Side-chain substitutions in a minibinder against a DUF427 protein

The target was a bacterial protein containing a DUF427 domain.

Target sequence: MVMTFVNEGVSVEAELLEDRAPRTCRTVWNLLPLEGEVVHAVYSGSEVVYKFPKMVSIPPENVTSRTLPGDVAYFSIQGGESYFYPKSLAEICWFYDRDARPSSPEGPVQVSVFARIVGDATEFYKVCRRIRREGYKTIRFSRA

Starting minibinder, 64 residues: GLMERYKKLALEFMALVKKGKKEGKTKEQIFALFVPLIAKRGMDEYFTPAEKKQLHDFIYDQVD

Co-folded model of the target and the binder:
Amino acid sequence: MVMTFVNEGVSVEAELLEDRAPRTCRTVWNLLPLEGEVVHAVYSGSEVVYKFPKMVSIPPENVTSRTLPGDVAYFSIQGGESYFYPKSLAEICWFYDRDARPSSPEGPVQVSVFARIVGDATEFYKVCRRIRREGYKTIRFSRA
Amino acid sequence: GLMERYKKLALEFMALVKKGKKEGKTKEQIFALFVPLIAKRGMDEYFTPAEKKQLHDFIYDQVD
Repeated sequence: MVMTFVNEGVSVEAELLEDRAPRTCRTVWNLLPLEGEVVHAVYSGSEVVYKFPKMVSIPPENVTSRTLPGDVAYFSIQGGESYFYPKSLAEICWFYDRDARPSSPEGPVQVSVFARIVGDATEFYKVCRRIRREGYKTIRFSRA
Repeated sequence: GLMERYKKLALEFMALVKKGKKEGKTKEQIFALFVPLIAKRGMDEYFTPAEKKQLHDFIYDQVD
């Protein structure tokens, strides 16, 4: 899977973890290409979030509340489970530095890790960091 | 701590969005009320201008 900041022309490859998260990988792969706005997390550290425009429901797979740099994950929450999420939503989120931890305002959450960024991601992560200052960016998820 | 202040700010902003939508305020009018609220709660230093807009847009879309 390729992840591209469309306006910056910066890409990275993410290896699908098909043996550990087969349903999540298959569901996401079948939705590709995906393109839309991303935001930087406010309190979860070095995390970038793509919200699905329509709800995408996938049962938890390969879950953790302690991600590693390079992890690409699926997150969902049912509306009303948190004061911050009155409505249900689903996301692809990825973690790009050691300070990141998947969190809600009420504490750590579990995410389904379904891919891992591979290769030299230096320029890709510089773009991730700039989202805090520059605002919304556009990500594209595509097949290799 | 900071997380508790963030929770209070978020709840107040949700109420502000709900009231503003009921009164027929535009999204931009509601954002103009959100910015002073951040400062009034002593949290202006914790948000960039871009982060203020992102939080506003998220909560606006979450509250009917």

The site on the target comprised V39 to Y43, an aromatic-rich stretch from Y83 to L89, the loop around P105, and I131 to Y136, which includes the helical arginines R132 and R133. The binder faced it mainly with helices 1 and 3. All structures and effects on binding described here were computed, and none was measured in a laboratory. Each candidate was built from, and compared with, the best design so far, called the template.

1. E51F replaced a glutamate in binder helix 3 that formed a salt bridge with target R132. Our calculations indicated that the substitution disfavored complex formation, and the template was kept. The candidate had no reliable pose, but the ring may have been too bulky or rigid to make up for the lost charge pair.

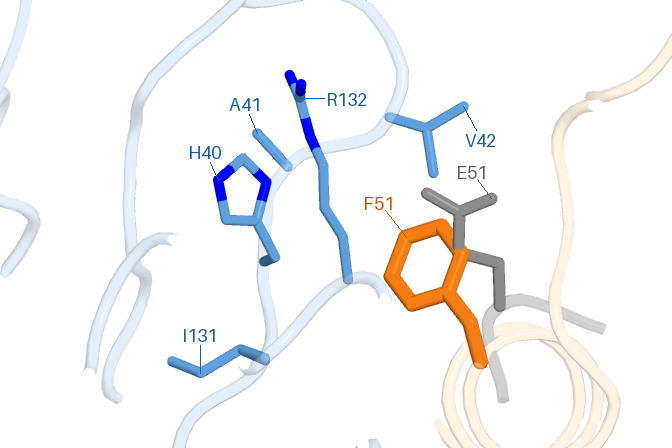
E51F near target H40, V42 and R132, with the old side chain gray, the new one orange and target residues blue. The close-ups each come from a single predicted structure, whose polar contacts are dashed; the text follows the consensus of the predictions, so the two can differ.

2. E51L exchanged the same glutamate, the partner of target R132, for leucine. Checked in silico, it looked like a large upgrade, and it became the template. L51 packed against R132, as binder T48 now did too. Arginine offers a long nonpolar stem as well as a charge, and leucine probably fitted against it better than either glutamate or phenylalanine.

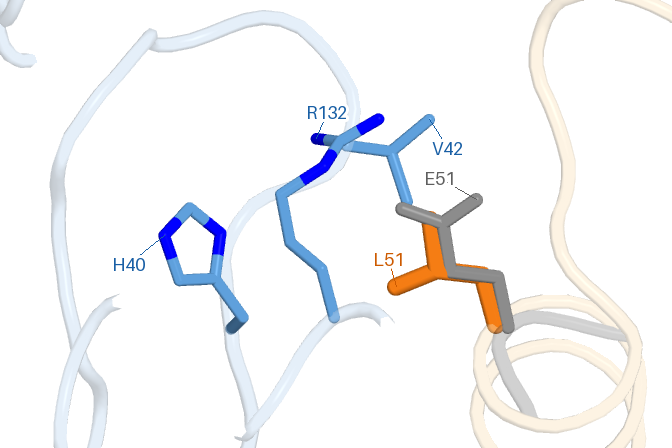
E51L with target H40, V42 and R132.

3. K53R changed a helix 3 lysine that only grazed target Y136. In the prediction, the variant seemed to bind about as strongly as the template, and it was not adopted. Arginine likewise just brushed Y136, while binder M14 gained target P86 and binder Y6 lost target F84. Swapping positive residues at the rim presumably mattered little.

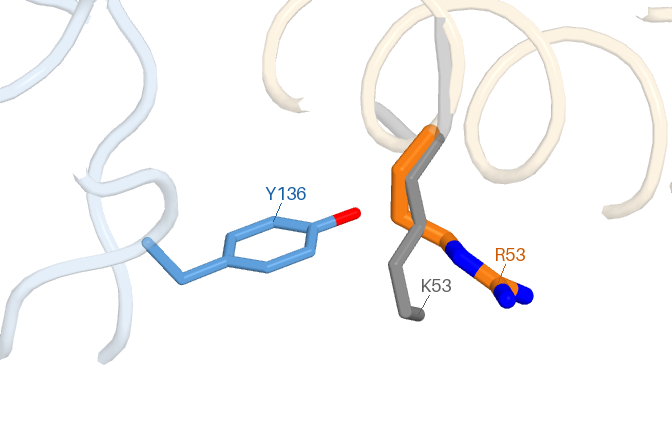
K53R beside target Y136.

4. M3R, L11I and F47Y came together. In helix 1, M3 had rested on target Y43 and P105, and L11 on Y83; the binder's loop residue F47 had touched target V42. The combination was computed to be neutral toward complex formation, so the template stayed. In a shifted pose, R3 kept methionine's partners and added G107 and a hydrogen bond to the P105 backbone. I11 moved to F84, and Y47 had no lasting contact. Gains and losses may have cancelled.

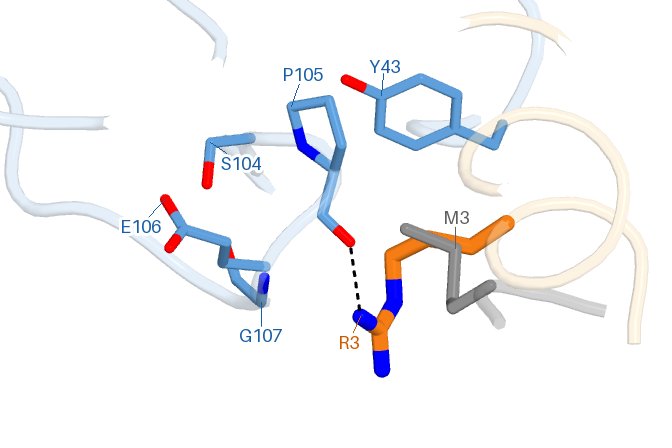
M3R with target Y43, P105 and G107.

5. Q62V replaced a glutamine late in helix 3 that lay against target P86 and K87 and hydrogen-bonded to the K87 backbone. In silico this looked like a severe downgrade, and it was discarded. No dependable pose emerged. Valine is short, branched at the beta carbon and unable to form side-chain hydrogen bonds, and this candidate alone could not separate those features.

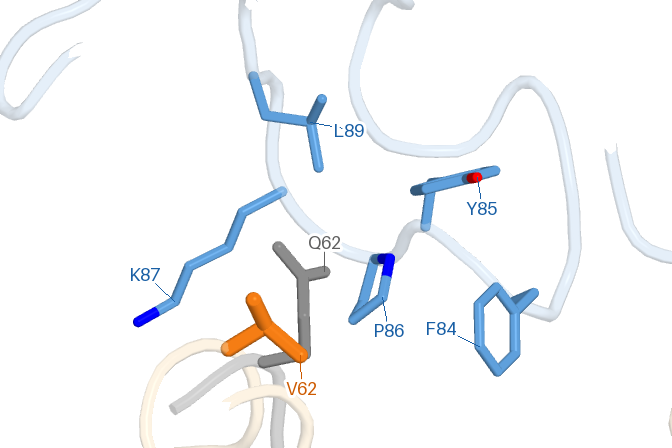
Q62V near target Y85, P86 and K87.

6. I59D put aspartate in place of a helix 3 isoleucine that packed against target F84. The variant was predicted to bind far less strongly than the template and was dropped. It could not be placed with confidence. Burying a carboxylate against a phenyl ring would cost hydration without supplying a polar partner, which was the likely problem.

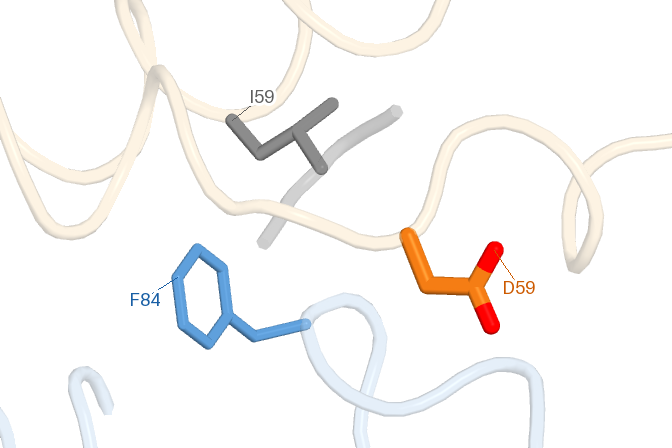
I59D laid onto the template's pose, beside target F84.

7. Q54S shortened a helix 3 residue that touched target V39 and Y136 and hydrogen-bonded to the H40 backbone. Our calculations indicated that it favored complex formation, and it joined E51L in the template. S54 retained only V39. Across the interface, binder Y6 traded target F84 and P105 for V42, while binder K7 traded Y83 for F84 and P105. The lost contacts at position 54 did not explain the gain, though a smaller residue may have let the helices settle better.

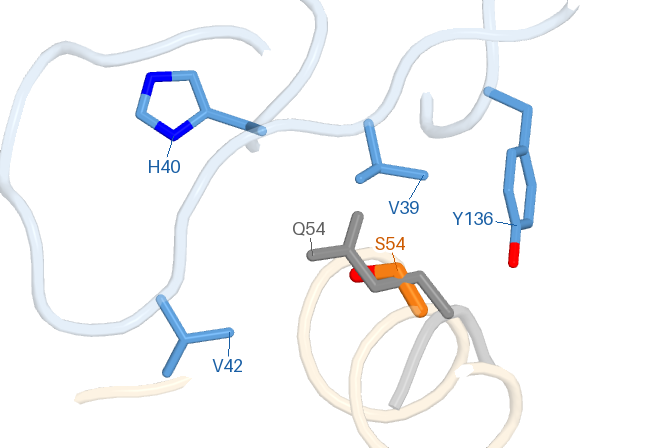
Q54S with target V39, H40, V42 and Y136.

8. Y6V removed a helix 1 ring that leaned on target V42 and Y43. The computational check made it look like a wash, and tyrosine stayed. V6 still reached Y43, and binder L51 picked up V42, suggesting that a modest nonpolar group was enough at position 6.

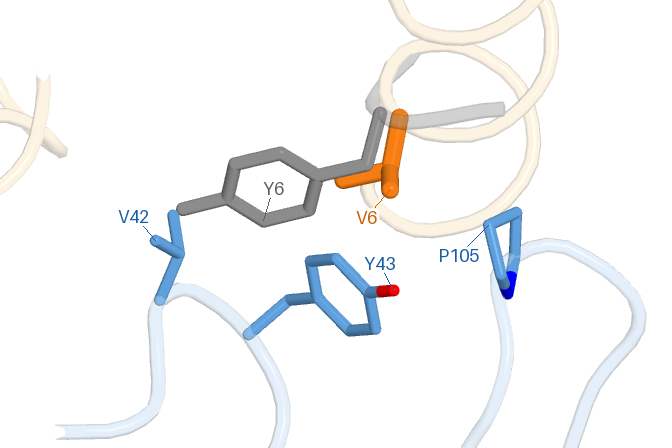
Y6V with target V42, Y43 and P105.

9. K7H, A50L and D64E altered three separate contacts: K7 in helix 1 with target F84 and P105, A50 in helix 3 with target R133, and the salt bridge from terminal D64 to target K87. As modelled, the variant seemed to bind much more weakly than the template and was set aside. With no trustworthy pose and three simultaneous changes, the loss could not be assigned to any one.

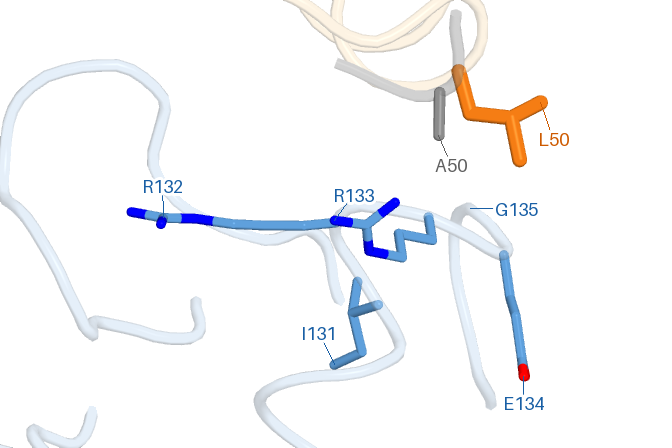
A50L beside target I131 to G135.

10. Q62V was tried on the template now carrying S54, where the glutamine still touched target P86 and K87 and bonded to the latter's backbone. The calculations again indicated that valine strongly disfavored complex formation, and glutamine was retained. Once more there was no convincing pose. A similar result in two backgrounds pointed to a problem with valine at this position.

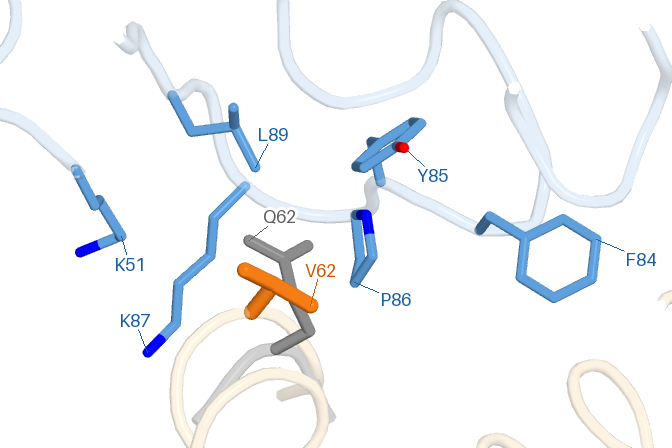
Q62V with target F84 to K87 and L89.

11. L51K placed a positive charge where the template's helix 3 leucine now packed against target H40. Checked in silico, it looked like a downgrade and was not kept. The lysine touched target V42 but lay close to R132, so repulsion between like charges was a plausible cause.

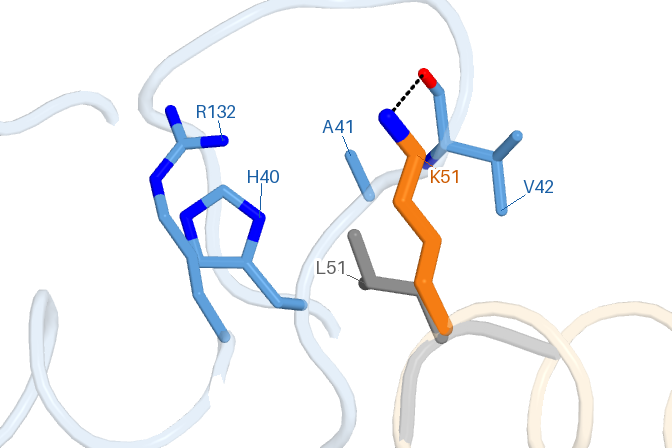
L51K with target H40, A41, V42 and R132.

12. L51H replaced that same leucine, which lay on target H40, with histidine. Predicted binding was far weaker than the template's, and leucine remained. H51 packed against target R132, but the pose shifted and binder A10 lost target P105. Together with the glutamate, phenylalanine and lysine results, this suggested that touching R132 was not enough: the position seemed to prefer an uncharged aliphatic side chain.

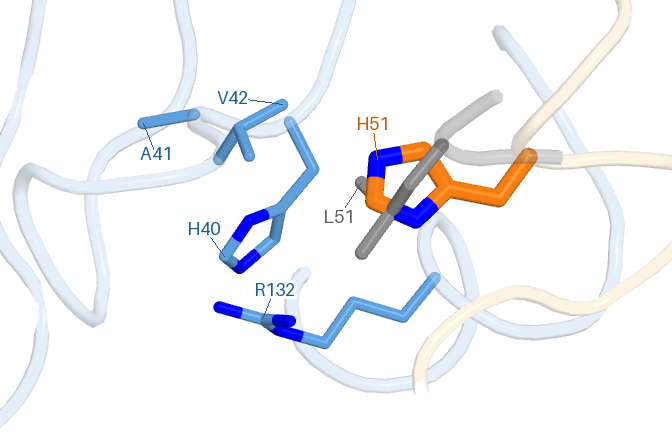
L51H with target H40, A41, V42 and R132.

13. K7R, S54D and D64E were combined. K7 had contacted target F84 and P105, S54 had touched V39, and D64 had paired with K87. Our calculations indicated that the set greatly disfavored complex formation, and it was abandoned. There was no reliable pose to interpret. A charge beside nonpolar V39 could have been costly, but this candidate also shared D64E and the loss of K7 with candidate 9, and none of these changes was tested alone.

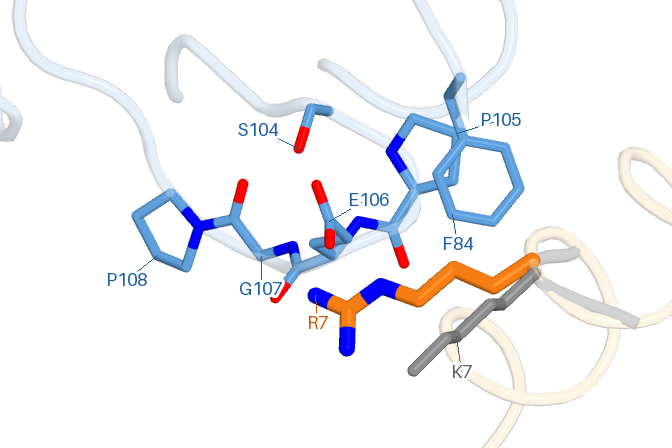
K7R laid onto the template's pose, with target F84 and S104 to P108.

14. Q62M substituted methionine for the glutamine that packed along target P86 and K87 and bonded to the K87 backbone. In silico it looked like an even trade, leaving the template unchanged. M62 lacked the hydrogen bond but touched Y85, P86, K87 and L89. Broader packing apparently could stand in for that bond, so valine's short, branched shape was the likelier source of its trouble.

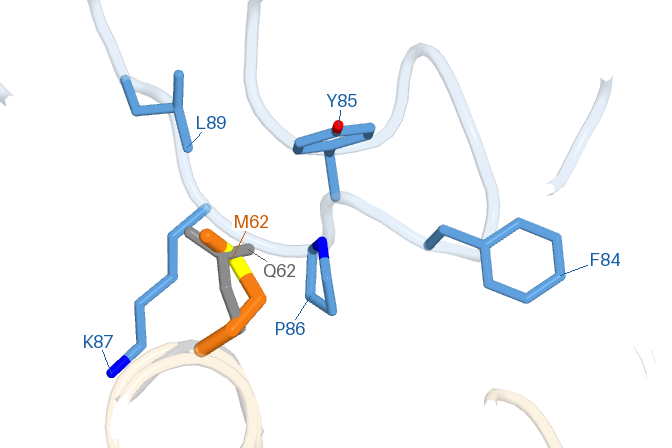
Q62M with target Y85, P86, K87 and L89.

15. A10V, L11Y and F58I changed residues around the target's aromatic loop. In helix 1, A10 had touched target F84 and P105, and L11 had touched Y83 and F84; in helix 3, F58 had lain on Y85 and L89. The modelled variant seemed to bind about as strongly as the template and was not carried forward. V10 kept both partners, Y11 kept only Y83, and I58 merely skimmed V39. New contacts from binder L2, Y6 and L51 to target Y43, P105 and V42, respectively, may have offset the lost packing.

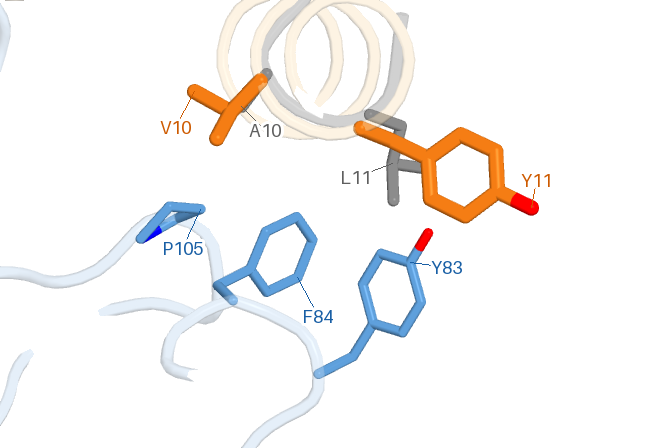
A10V and L11Y with target Y83, F84 and P105.

16. M14I replaced a helix 1 methionine that spanned target Y83, F84 and P86. It was calculated to disfavor complex formation, so methionine stayed. I14 held Y83 and F84 but lost P86, probably because the branched side chain lacked methionine's reach and flexibility.

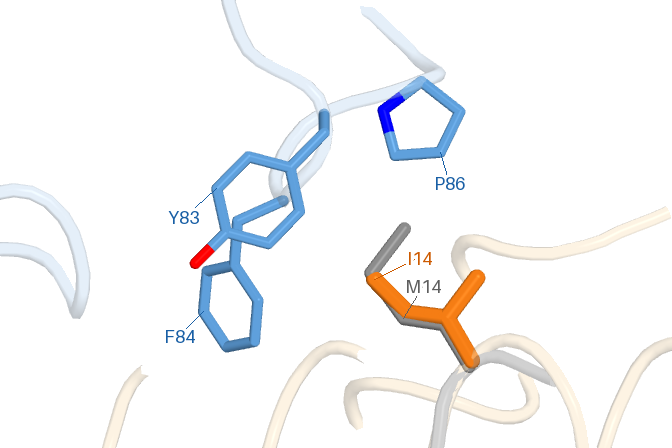
M14I with target Y83, F84 and P86.

17. F13Q, K40D and K53R made one change in each helix. Neither F13 nor K40 had a persistent target contact, and K53 only grazed target Y136. Checked in silico, the combination looked like an upgrade, and all three entered the template. Q13 lightly touched target Y43, D40 made no regular contact, and R53 still just brushed Y136. Binder M3 traded target Y43 for G107, K7 traded F84 for Y83, and target V42 passed from binder Y6 to L51. These small changes did not clearly explain the gain. K53R alone had been neutral on an earlier template, which hinted at a role for the other two or for the combination.

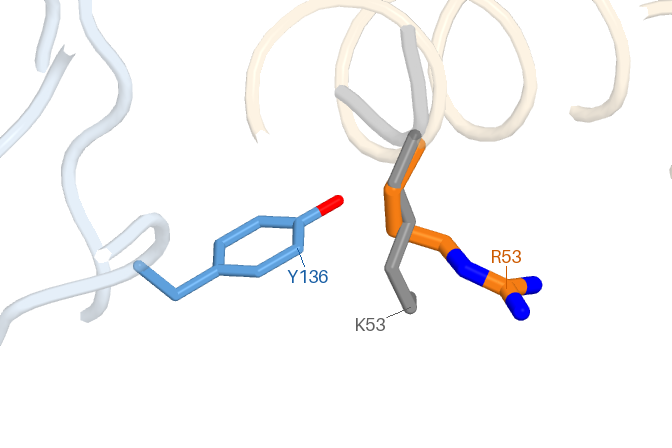
K53R next to target Y136.

The best design overall was candidate 17, which carried F13Q, K40D, E51L, K53R and Q54S. It ranked far above the start in the predictions, and its interface was modelled with confidence.

Final sequence: GLMERYKKLALEQMALVKKGKKEGKTKEQIFALFVPLIADRGMDEYFTPALKRSLHDFIYDQVD

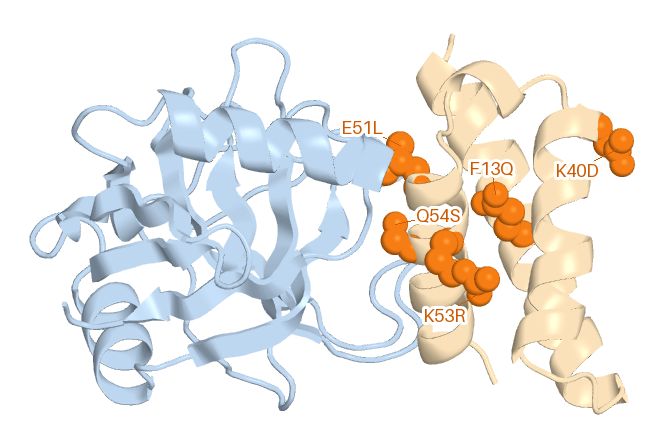
The final complex, with the target pale blue, the binder pale orange and side chains that differ from the start as orange spheres.

Against this target, the predictions favored a largely nonpolar binder face with polar contacts at its edges. The clearest preference was for leucine at binder position 51, against target H40, V42 and R132, with a small serine at 54 beside V39 and Y136. The target's aromatic loop was best served by hydrophobic I59 on F84 and by long, unbranched side chains reaching P86: methionine at 14, and glutamine or methionine at 62. Binder T48, D57, D61 and D64 supplied polar contacts to target R132, Y136 and K87, although none was tested alone. Binder positions 6 and 53 tolerated the substitutions tried, as did 3, 10, 11, 47 and 58 within combinations.

The predictions argued against rings or charges at 51, aspartate at 59, and shorter beta-branched residues at 14 and 62. With less certainty, they also favored leaving K7 and D64 in place, since both candidates that changed them fared far worse.